User: The target is an NBD domain-containing protein from Nocardia.

Target sequence: MADAGETDPPYAPEREHFGGYTHQEIWDLVHEELDPAALGRVAAAWQTGADIVAEAFQTFADTTNRALSRCSGHTATAAWQATSDFVRAGNDTHEVCRAVGRLMERNSEAAQTIRAAIPPPAAYRPLDDPAAEAVHGGKRRMEHDIAAAAATADVQDTMSFIYTPTMPASGDRVPRFAAPRIDPSDGGRPRQ

Starting minibinder: MKKKKFFFSELDWDEQVLDYLEKEVEKYAKKYGLPPDNPIYKKFRNFKKKIEEEIEEEKKKRK

Structure prediction before any mutation:
């Protein structure tokens, strides 16, 4: 196990407590600030970057292995070890890039789900006839307010159960680099 | 009127995670004695530049 000494995630924003938000505030946030397409473009950029990094390390490994095949002795052994360690670090880098891309893709999917799940807040609609509204509006207003409170609880729950565990928490899931492994000890050998 | 904003920003996410990765790649390069202009590090810097350009384009679209 690596002693990374890194206890902090690379990105750790504060978490909202949506129980204190109104339905209108959540609606505005979701429609003004939550953009699944933007999150998806970021995810794709990280996947492209992962491919670039993987190709660069593969090219380096191939070139170095060809050069080392012409060498022998203690110098070749040391160079082989250093090359193997560096190639392994490249695999970690490419895998982290790909994992970050997958995290942002999950955030995009969550954003799309949230936008589909949250309706706009409904306004009370008085009856067109003022006399009818005078007679029935008190009850109709009370029934509206009860339904609006329930709708507010529902959208708060959507944010707490879908948004909070994904986007603000995604930095916690960025993989951390481990110490380089030495080939003989980590070549699939189980630990004792 | 109080306008709420999310604490999470995908632009801040990209910037801070990129900075983390760059620092980690530099640690590995230093540990294995690679020169700062090695071809692998150049490729990573190009990748970082591409992501920074995407961040700038997204900022323009939001204005």
């Amino acid at each position: 196990m690596a002693d990374a000494g890194e206890t902090d995630p690379p990105y750790a924003p504060e978490r909202e407590h949506f129980g204190g938000y109104t339905h209108q505030e959540i609606w505005d946030l979701v429609h003004e600030e939550l953009d699944p397409a933007a999150l998806g473009r970021v995810a794709a950029a990280w996947q492209t970057g992962a491919d670039i990094v993987a190709e660069a390390f593969q090219t380096f490994a191939d070139t170095t292995n060809r050069a080392l095949s012409r060498c022998s002795g203690h110098t070749a052994t040391a160079a082989w070890q250093a090359t193997s360690d560096f190639v392994r670090a490249g695999n970690d880098t490419h895998e982290v890039c790909r994992a970050v891309g997958r995290l942002m893709e999950r955030n995009s999917e969550a954003a799309q789900t949230i936008r589909a799940a949250i309706p706009p807040p409904a306004a009370y609609r008085p009856l067109d006839d003022p006399a009818a509204e005078a007679v029935h509006g008190g009850k109709r207003r009370m029934e509206h307010d009860i339904a609006a409170a329930a709708a507010t609880a529902d959208v708060q729950d959507t944010m707490s159960f879908i948004y909070t565990p994904t986007m603000p928490a995604s930095g916690d899931r960025v993989p951390r680099f481990a110490a380089p492994r030495i080939d003989p000890s980590d070549g699939g050998r189980p630990r004792q | 009127m109080k306008k709420k904003k999310f604490f999470f920003s995908e632009l801040d996410w990209d910037e801070q995670v990129l900075d983390y990765l760059e620092k980690e790649v530099e640690k590995y390069a230093k540990k294995y004695g690679l020169p700062p202009d090695n071809p692998i590090y150049k490729k990573f810097r190009n990748f970082k530049k591409k992501i920074e350009e995407e961040i700038e384009e997204e900022k323009k679209k939001r204005k």

Advisor: All structures and outcomes here are computational predictions, not measurements.

User: What does Phe8Glu+Phe47Trp do? Binder Phe8 touches target Tyr11, Met167 and Pro168, and binder Phe47 meets target Trp46, Gly49 and Cys97.

Advisor: The modelled interface deteriorates sharply, leaving no reliable pose. Charge on a nonpolar patch or excess bulk against the target's helix could be responsible.

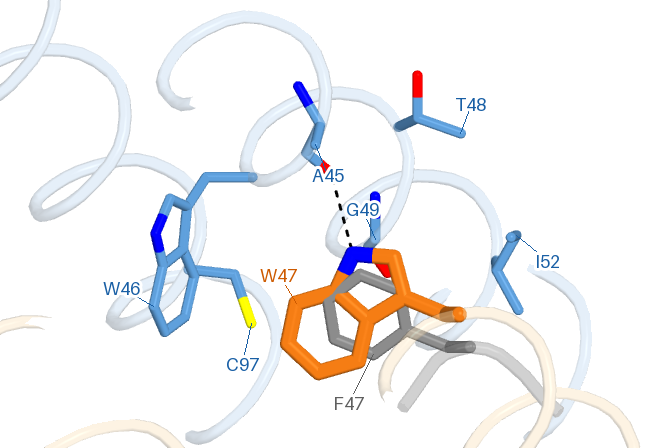
Phe47Trp near target Trp46, Gly49 and Cys97, with the old side chain gray, the new one orange and target residues blue. The close-ups each come from a single predicted structure, whose polar contacts are dashed; a bond that most other predictions lack is treated as absent in the text.

User: What about Phe8Val alone, replacing that same ring?

Advisor: It is inferior to the starting design by the score. Valine only grazes target Tyr163, and binder Ser9 loses its backbone hydrogen bond to target Tyr11. Valine is probably too small to cover the ring's patch.

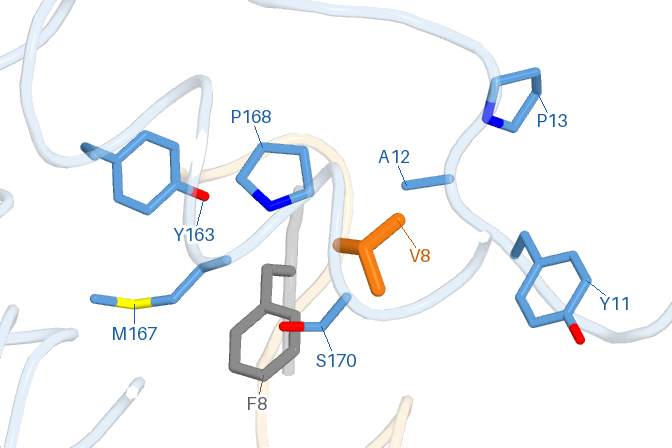
Phe8Val near target Tyr11, Tyr163, Met167 and Pro168.

User: And Lys4Asp? This binder loop lysine lies along target Tyr21, Glu25 and Leu29.

Advisor: It is predicted to be very damaging, and no dependable pose emerges. Aspartate lacks lysine's long hydrocarbon stem and may repel target Glu25.

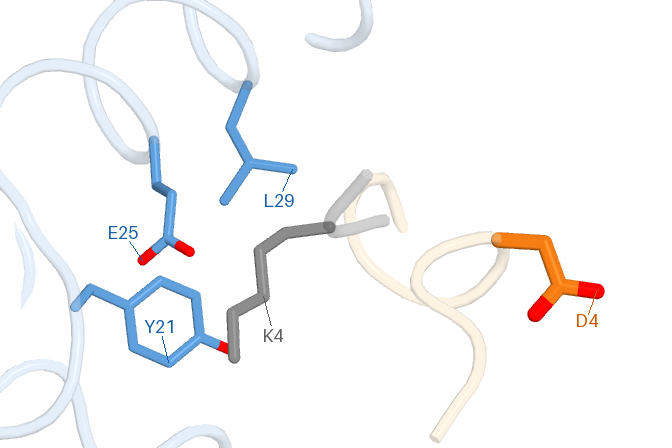
Lys4Asp, overlaid on the earlier pose, near target Tyr21, Glu25 and Leu29.

User: How does Lys3Leu+Lys50Glu fare? Binder Lys3 forms a salt bridge with target Glu32, while binder Lys50 has no consistent partner.

Advisor: The mutant is far inferior by the score and cannot be placed confidently. Losing the salt bridge is a plausible cause, but neither mutation is isolated.

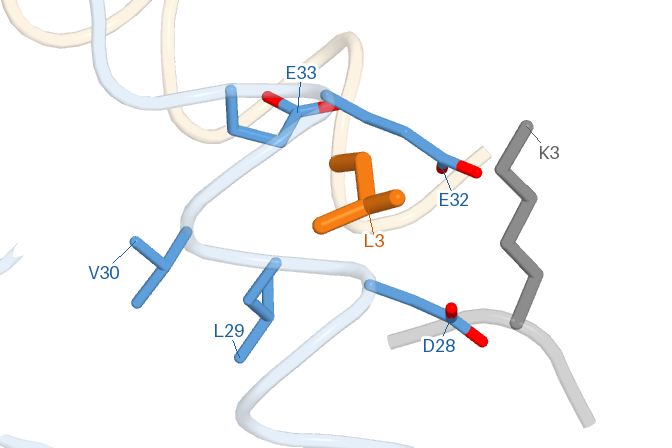
Lys3Leu, overlaid on the earlier pose, near target Glu32 and Glu33.

User: What about Phe7Met? Binder Phe7 rests against target Glu14, Arg15 and Glu16, with a backbone hydrogen bond to the last.

Advisor: The modelled interface improves, making this mutant the incumbent. Methionine keeps the same contacts, so they do not explain the gain. Elsewhere, binder Glu10 gains a hydrogen bond to target Asn107, while several contacts with target Tyr11 disappear.

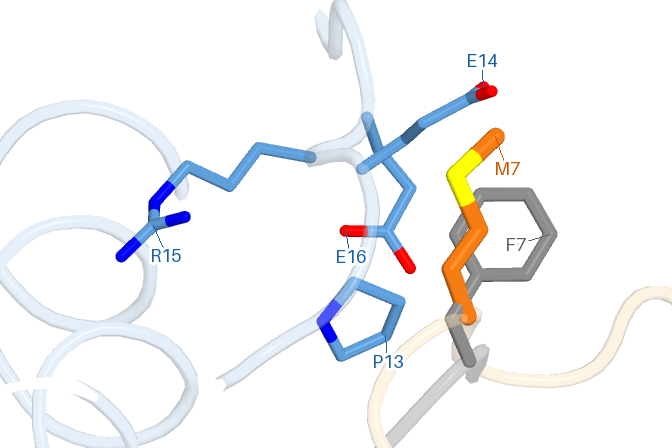
Phe7Met near target Glu14, Arg15 and Glu16.

User: And Lys5Leu? In the incumbent, Lys5 makes a salt bridge with target Glu33.

Advisor: It is predicted to be severely harmful, with the binder's placement left uncertain. Leucine cannot pair with a carboxylate, which suggests that the binder's loop relies on this charge.

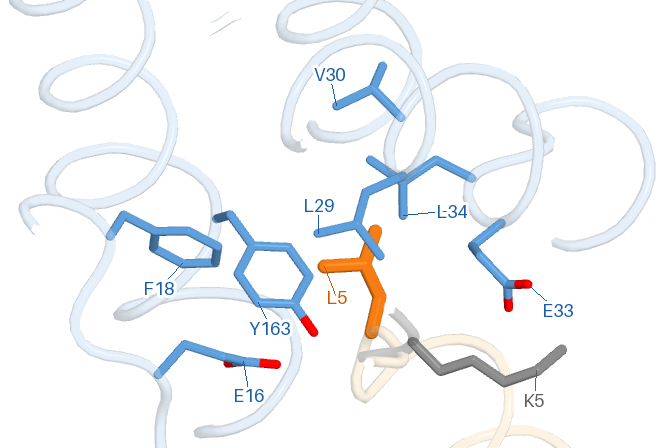
Lys5Leu, overlaid on the earlier pose, near target Leu29 and Glu33.

User: What does Phe8Glu+Ile51Val do? Binder Phe8 now touches target Ala12, Pro13, Met167 and Pro168, and binder Ile51 touches target Ala45 and Trp46.

Advisor: The modelled interface deteriorates greatly. Binder Val51 retains both partners, whereas Glu8 finds no stable one. That points to the lost ring, consistent with Phe8Val.

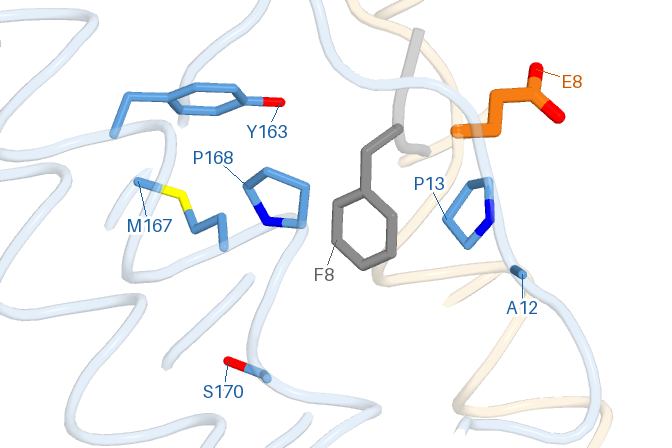
Phe8Glu near target Ala12, Pro13, Met167 and Pro168.

User: How about Lys5Arg+Asp14Ile? Binder Lys5 pairs with target Glu33, and binder Asp14 hydrogen-bonds to target Trp46 and touches Met104.

Advisor: The pair is predicted to be highly damaging and yields no trustworthy pose. Arginine preserves the charge, while isoleucine's side chain cannot accept a hydrogen bond. That makes Asp14Ile a suspect, though arginine may contribute.

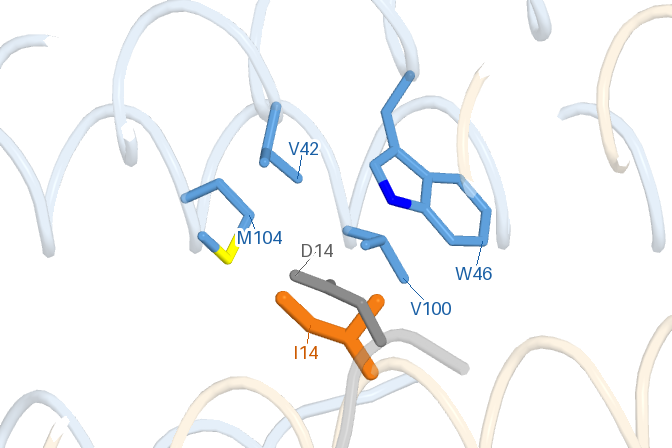
Asp14Ile near target Val42, Trp46 and Met104.

User: And Lys5Arg+Phe6Leu? Beside the Lys5 salt bridge, binder Phe6 sits among target Phe18, Leu29, Glu33, Leu34, Met159 and Tyr163.

Advisor: By the score, it is far inferior. Binder Arg5 keeps the bridge, and Leu6 makes a backbone hydrogen bond to target Glu33, but no longer reaches Leu34 or Met159. Leucine probably underfills the pocket, although arginine is again not cleared.

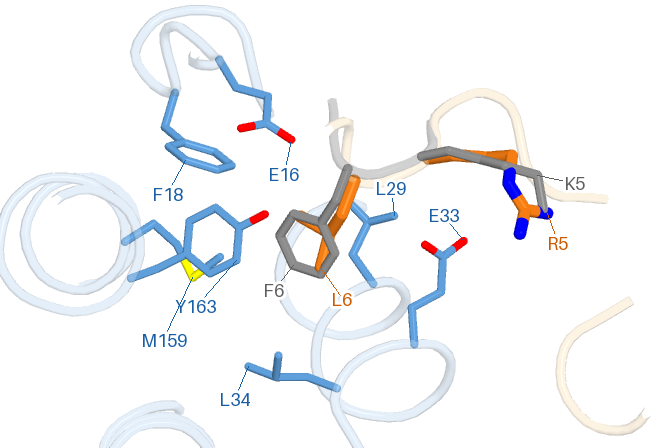
Lys5Arg+Phe6Leu near target Phe18, Leu29, Glu33 and Tyr163.

User: What about Lys4Phe, where the binder's lysine meets target Tyr21, Glu25 and Leu29?

Advisor: The prediction is that it is very harmful. The pose shifts, and the new ring enters the pocket used by binder Phe6, among target Phe18, Met159 and Tyr163. The salt bridges to target Glu32 from binder Lys3 and to Glu33 from Lys5 vanish, with Lys3 taking over Glu33. A competing ring seems to pull the loop out of register.

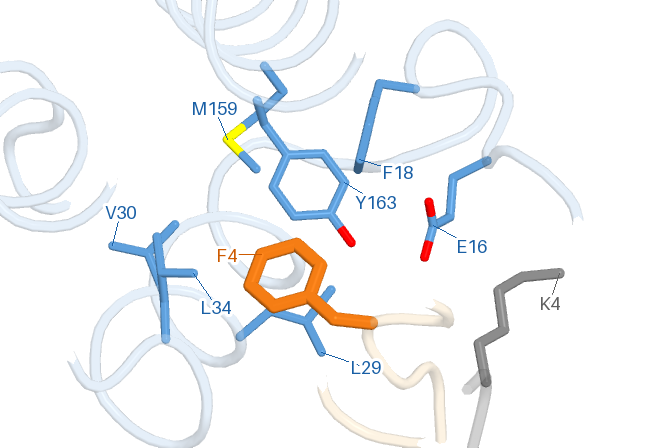
Lys4Phe, with the old binder overlaid on the new pose, near target Phe18, Met159 and Tyr163.

User: How does Glu10Asn+Lys27Phe fare? Binder Glu10 touches target Leu39 and hydrogen-bonds to Asn107, while binder Lys27 only brushes target Thr7.

Advisor: The combination is predicted to be advantageous and joins Phe7Met in the incumbent. Binder Asn10 keeps both partners and adds target Met104, and binder Phe27 lies against target Arg181. A neutral amide may suit that partly nonpolar site, or the ring may add useful contact; the credit cannot be divided.

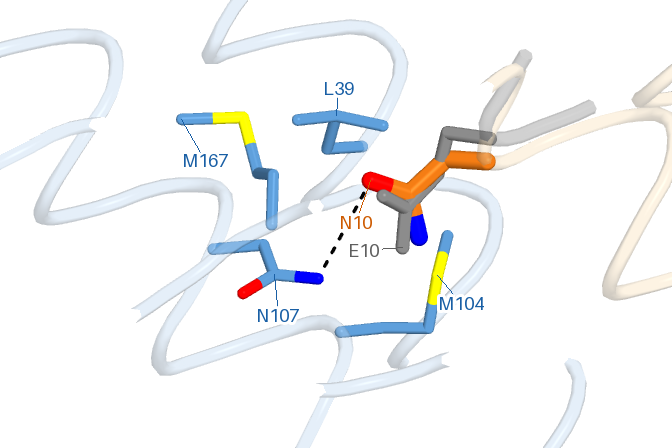
Glu10Asn near target Leu39, Met104 and Asn107.

User: And Phe6Glu, in the target pocket lined by Phe18, Leu29, Met159 and Tyr163?

Advisor: The modelled interface deteriorates badly. The pose moves, and the glutamate merely skims target Glu16 and Tyr163. A hydrophobic pocket flanked by acidic residues is probably a poor home for a carboxylate.

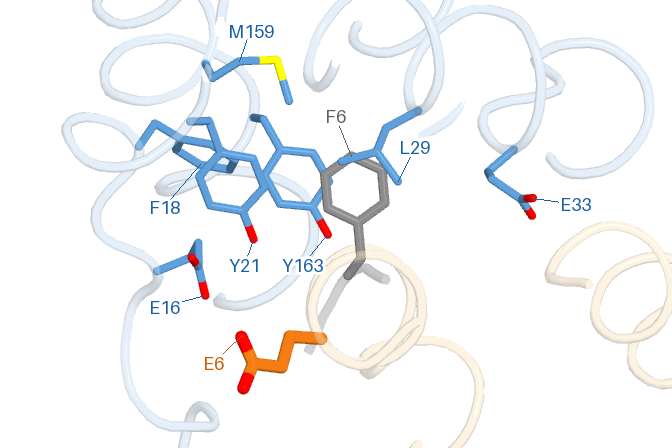
Phe6Glu near target Glu16, Phe18, Leu29 and Tyr163.

User: What does Ile40Val+Phe47Met do? In the binder's second helix, Ile40 meets target Ala56, Phe57, Phe60 and Phe86, and Phe47 meets target Trp46, Gly49, Val53 and Cys97.

Advisor: This mutant is superior by the score, and both mutations are carried forward. Binder Val40 keeps the three aromatic partners, Met47 lies along target Gly49, Ile52 and Val53, and Met7 gains a backbone hydrogen bond to target Tyr11. Slimmer hydrophobic side chains may let the helix settle better, though neither is assessed alone.

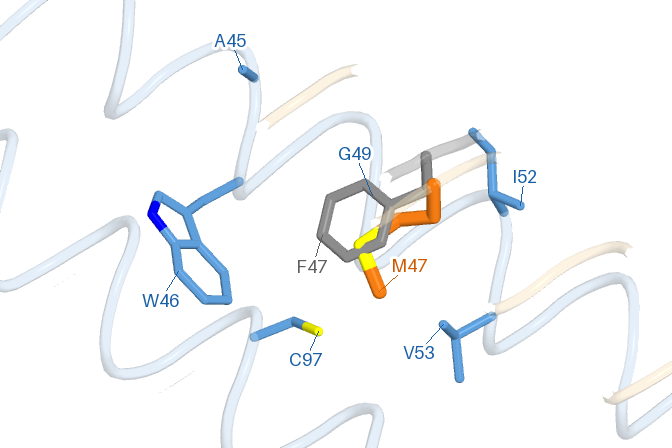
Phe47Met near target Gly49, Ile52 and Val53.

User: What about Phe6Trp, replacing the binder ring beside target Phe18, Met159 and Tyr163?

Advisor: It is predicted to be strongly damaging. Tryptophan touches only target Glu33 and Leu34, and binder Lys4 loses all three of its partners. The larger ring appears not to fit the pocket.

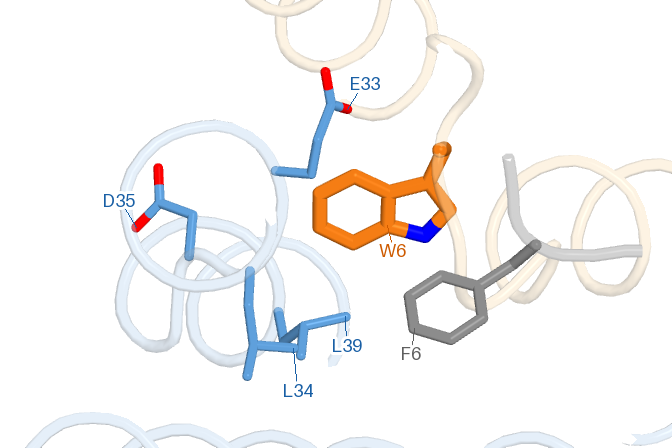
Phe6Trp, with the old binder overlaid on the new pose, near target Glu33 and Leu34.

User: And Phe6Trp+Glu24Phe? Binder Phe6 occupies that pocket, while binder Glu24 touches target Phe177 and forms a salt bridge with Arg181.

Advisor: The mutant is inferior to the incumbent by the score. In a shifted pose, binder Trp6 lies against target Glu14 and Glu16, again missing the pocket. Binder Phe24 meets target Ala89, Asp92 and Phe177, which may offset some of the damage despite the lost salt bridge.

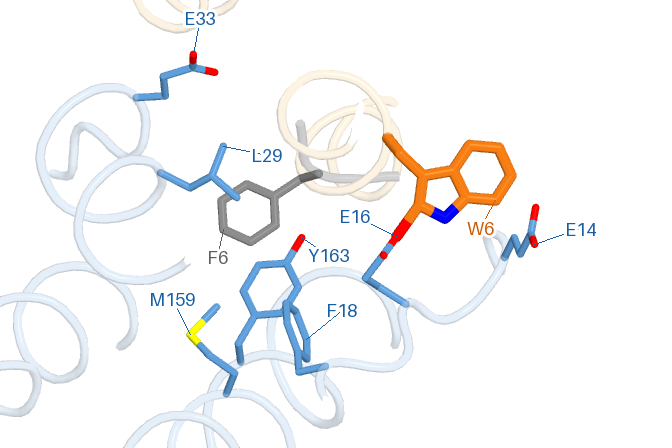
Phe6Trp near target Glu14, Glu16, Phe18 and Tyr163.

User: How about Phe8Leu+Val40Tyr? Binder Phe8 touches target Tyr11, Pro13, Met167 and Pro168, and binder Val40 touches target Phe57, Phe60 and Phe86.

Advisor: Together they are predicted to be very harmful. Binder Leu8 has only a glancing contact with target Tyr163, much as valine does, and binder Tyr40 meets target Ala56 and Phe86 but loses Phe57 and Phe60. Leucine may cover too little, and tyrosine may be too bulky.

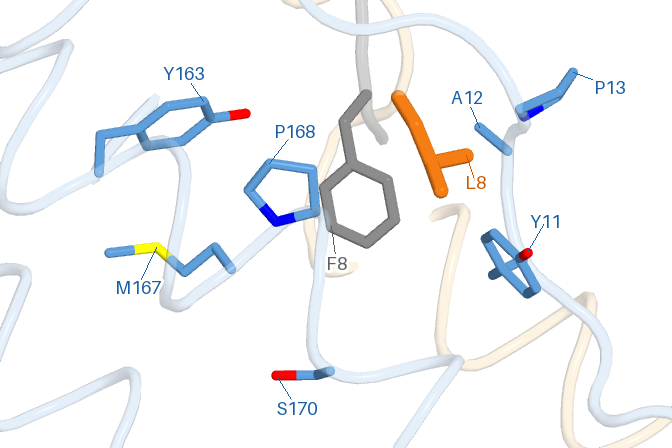
Phe8Leu near target Tyr11, Tyr163, Met167 and Pro168.

User: What does Leu11Val+Glu24Phe do? Binder Leu11 lightly brushes target Val42, and binder Glu24 meets target Phe177 and Arg181.

Advisor: The modelled interface deteriorates. Binder Val11 has no lasting contact, while Phe24 reaches target Ala89, Asp92, Phe177 and Pro180. The pose shifts, and binder Met7 loses its hydrogen bond to target Tyr11. That disturbance may outweigh the ring's contacts, but either mutation could cause it.

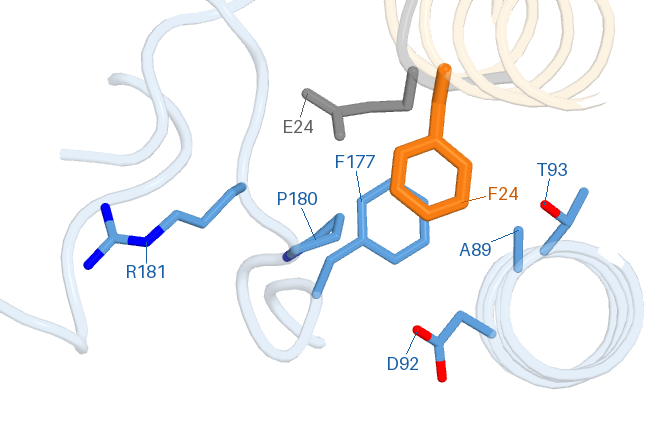
Glu24Phe near target Ala89, Asp92, Phe177 and Pro180.

User: And Val17Asn+Glu24Tyr? Binder Val17 touches target Pro10 and Trp46, and binder Glu24 again meets target Phe177 and Arg181.

Advisor: The pair is predicted to be tolerated, roughly matching the incumbent without replacing it. Binder Asn17 hydrogen-bonds to target Arg176, and binder Tyr24 to target Asp92. These gains may balance the lost salt bridge and lost hydrogen bonds to target Tyr11 and Ala179.

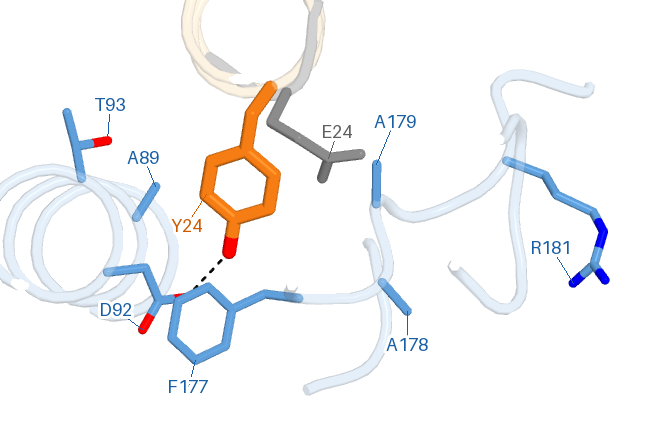
Glu24Tyr near target Ala89, Asp92 and Phe177.

User: Which design is best overall?

Advisor: It is the one carrying Phe7Met+Glu10Asn+Lys27Phe+Ile40Val+Phe47Met, which is far superior to the start by the score and has a confidently predicted interface.

Final sequence: MKKKKFMFSNLDWDEQVLDYLEKEVEFYAKKYGLPPDNPVYKKFRNMKKKIEEEIEEEKKKRK

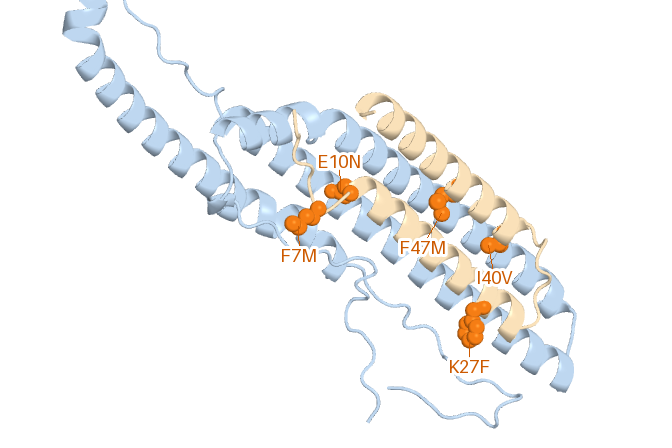
The final complex, with the target pale blue, the binder pale orange and side chains that differ from the start as orange spheres.

User: What does this target want from a binder?

Advisor: The predictions favor an opening loop with lysines at binder positions 3 to 5, facing target Glu25, Glu32 and Glu33, and phenylalanines at 6 and 8. The first ring fills the target's Phe18 and Tyr163 pocket, and the second covers its Met167 and Pro168. Methionine is preferred to phenylalanine between them.

In the binder's first helix, the favored design has Asn10 and Asp14 hydrogen-bonding to target Asn107 and Trp46. Binder Trp13, never varied, lies among target Val100, Leu103 and Met104, and binder Tyr20, Leu21 and Tyr28 gather around target Phe177. In the second helix, the predictions favor modest hydrophobic side chains at 40 and 47, though only as a pair.

They argue against removing the loop's positive charges, adding a competing ring at 4, or replacing Phe6 or Phe8 with smaller or acidic residues. Tryptophan at 6 is also disfavored, and bulky rings at 40 and 47 deserve caution.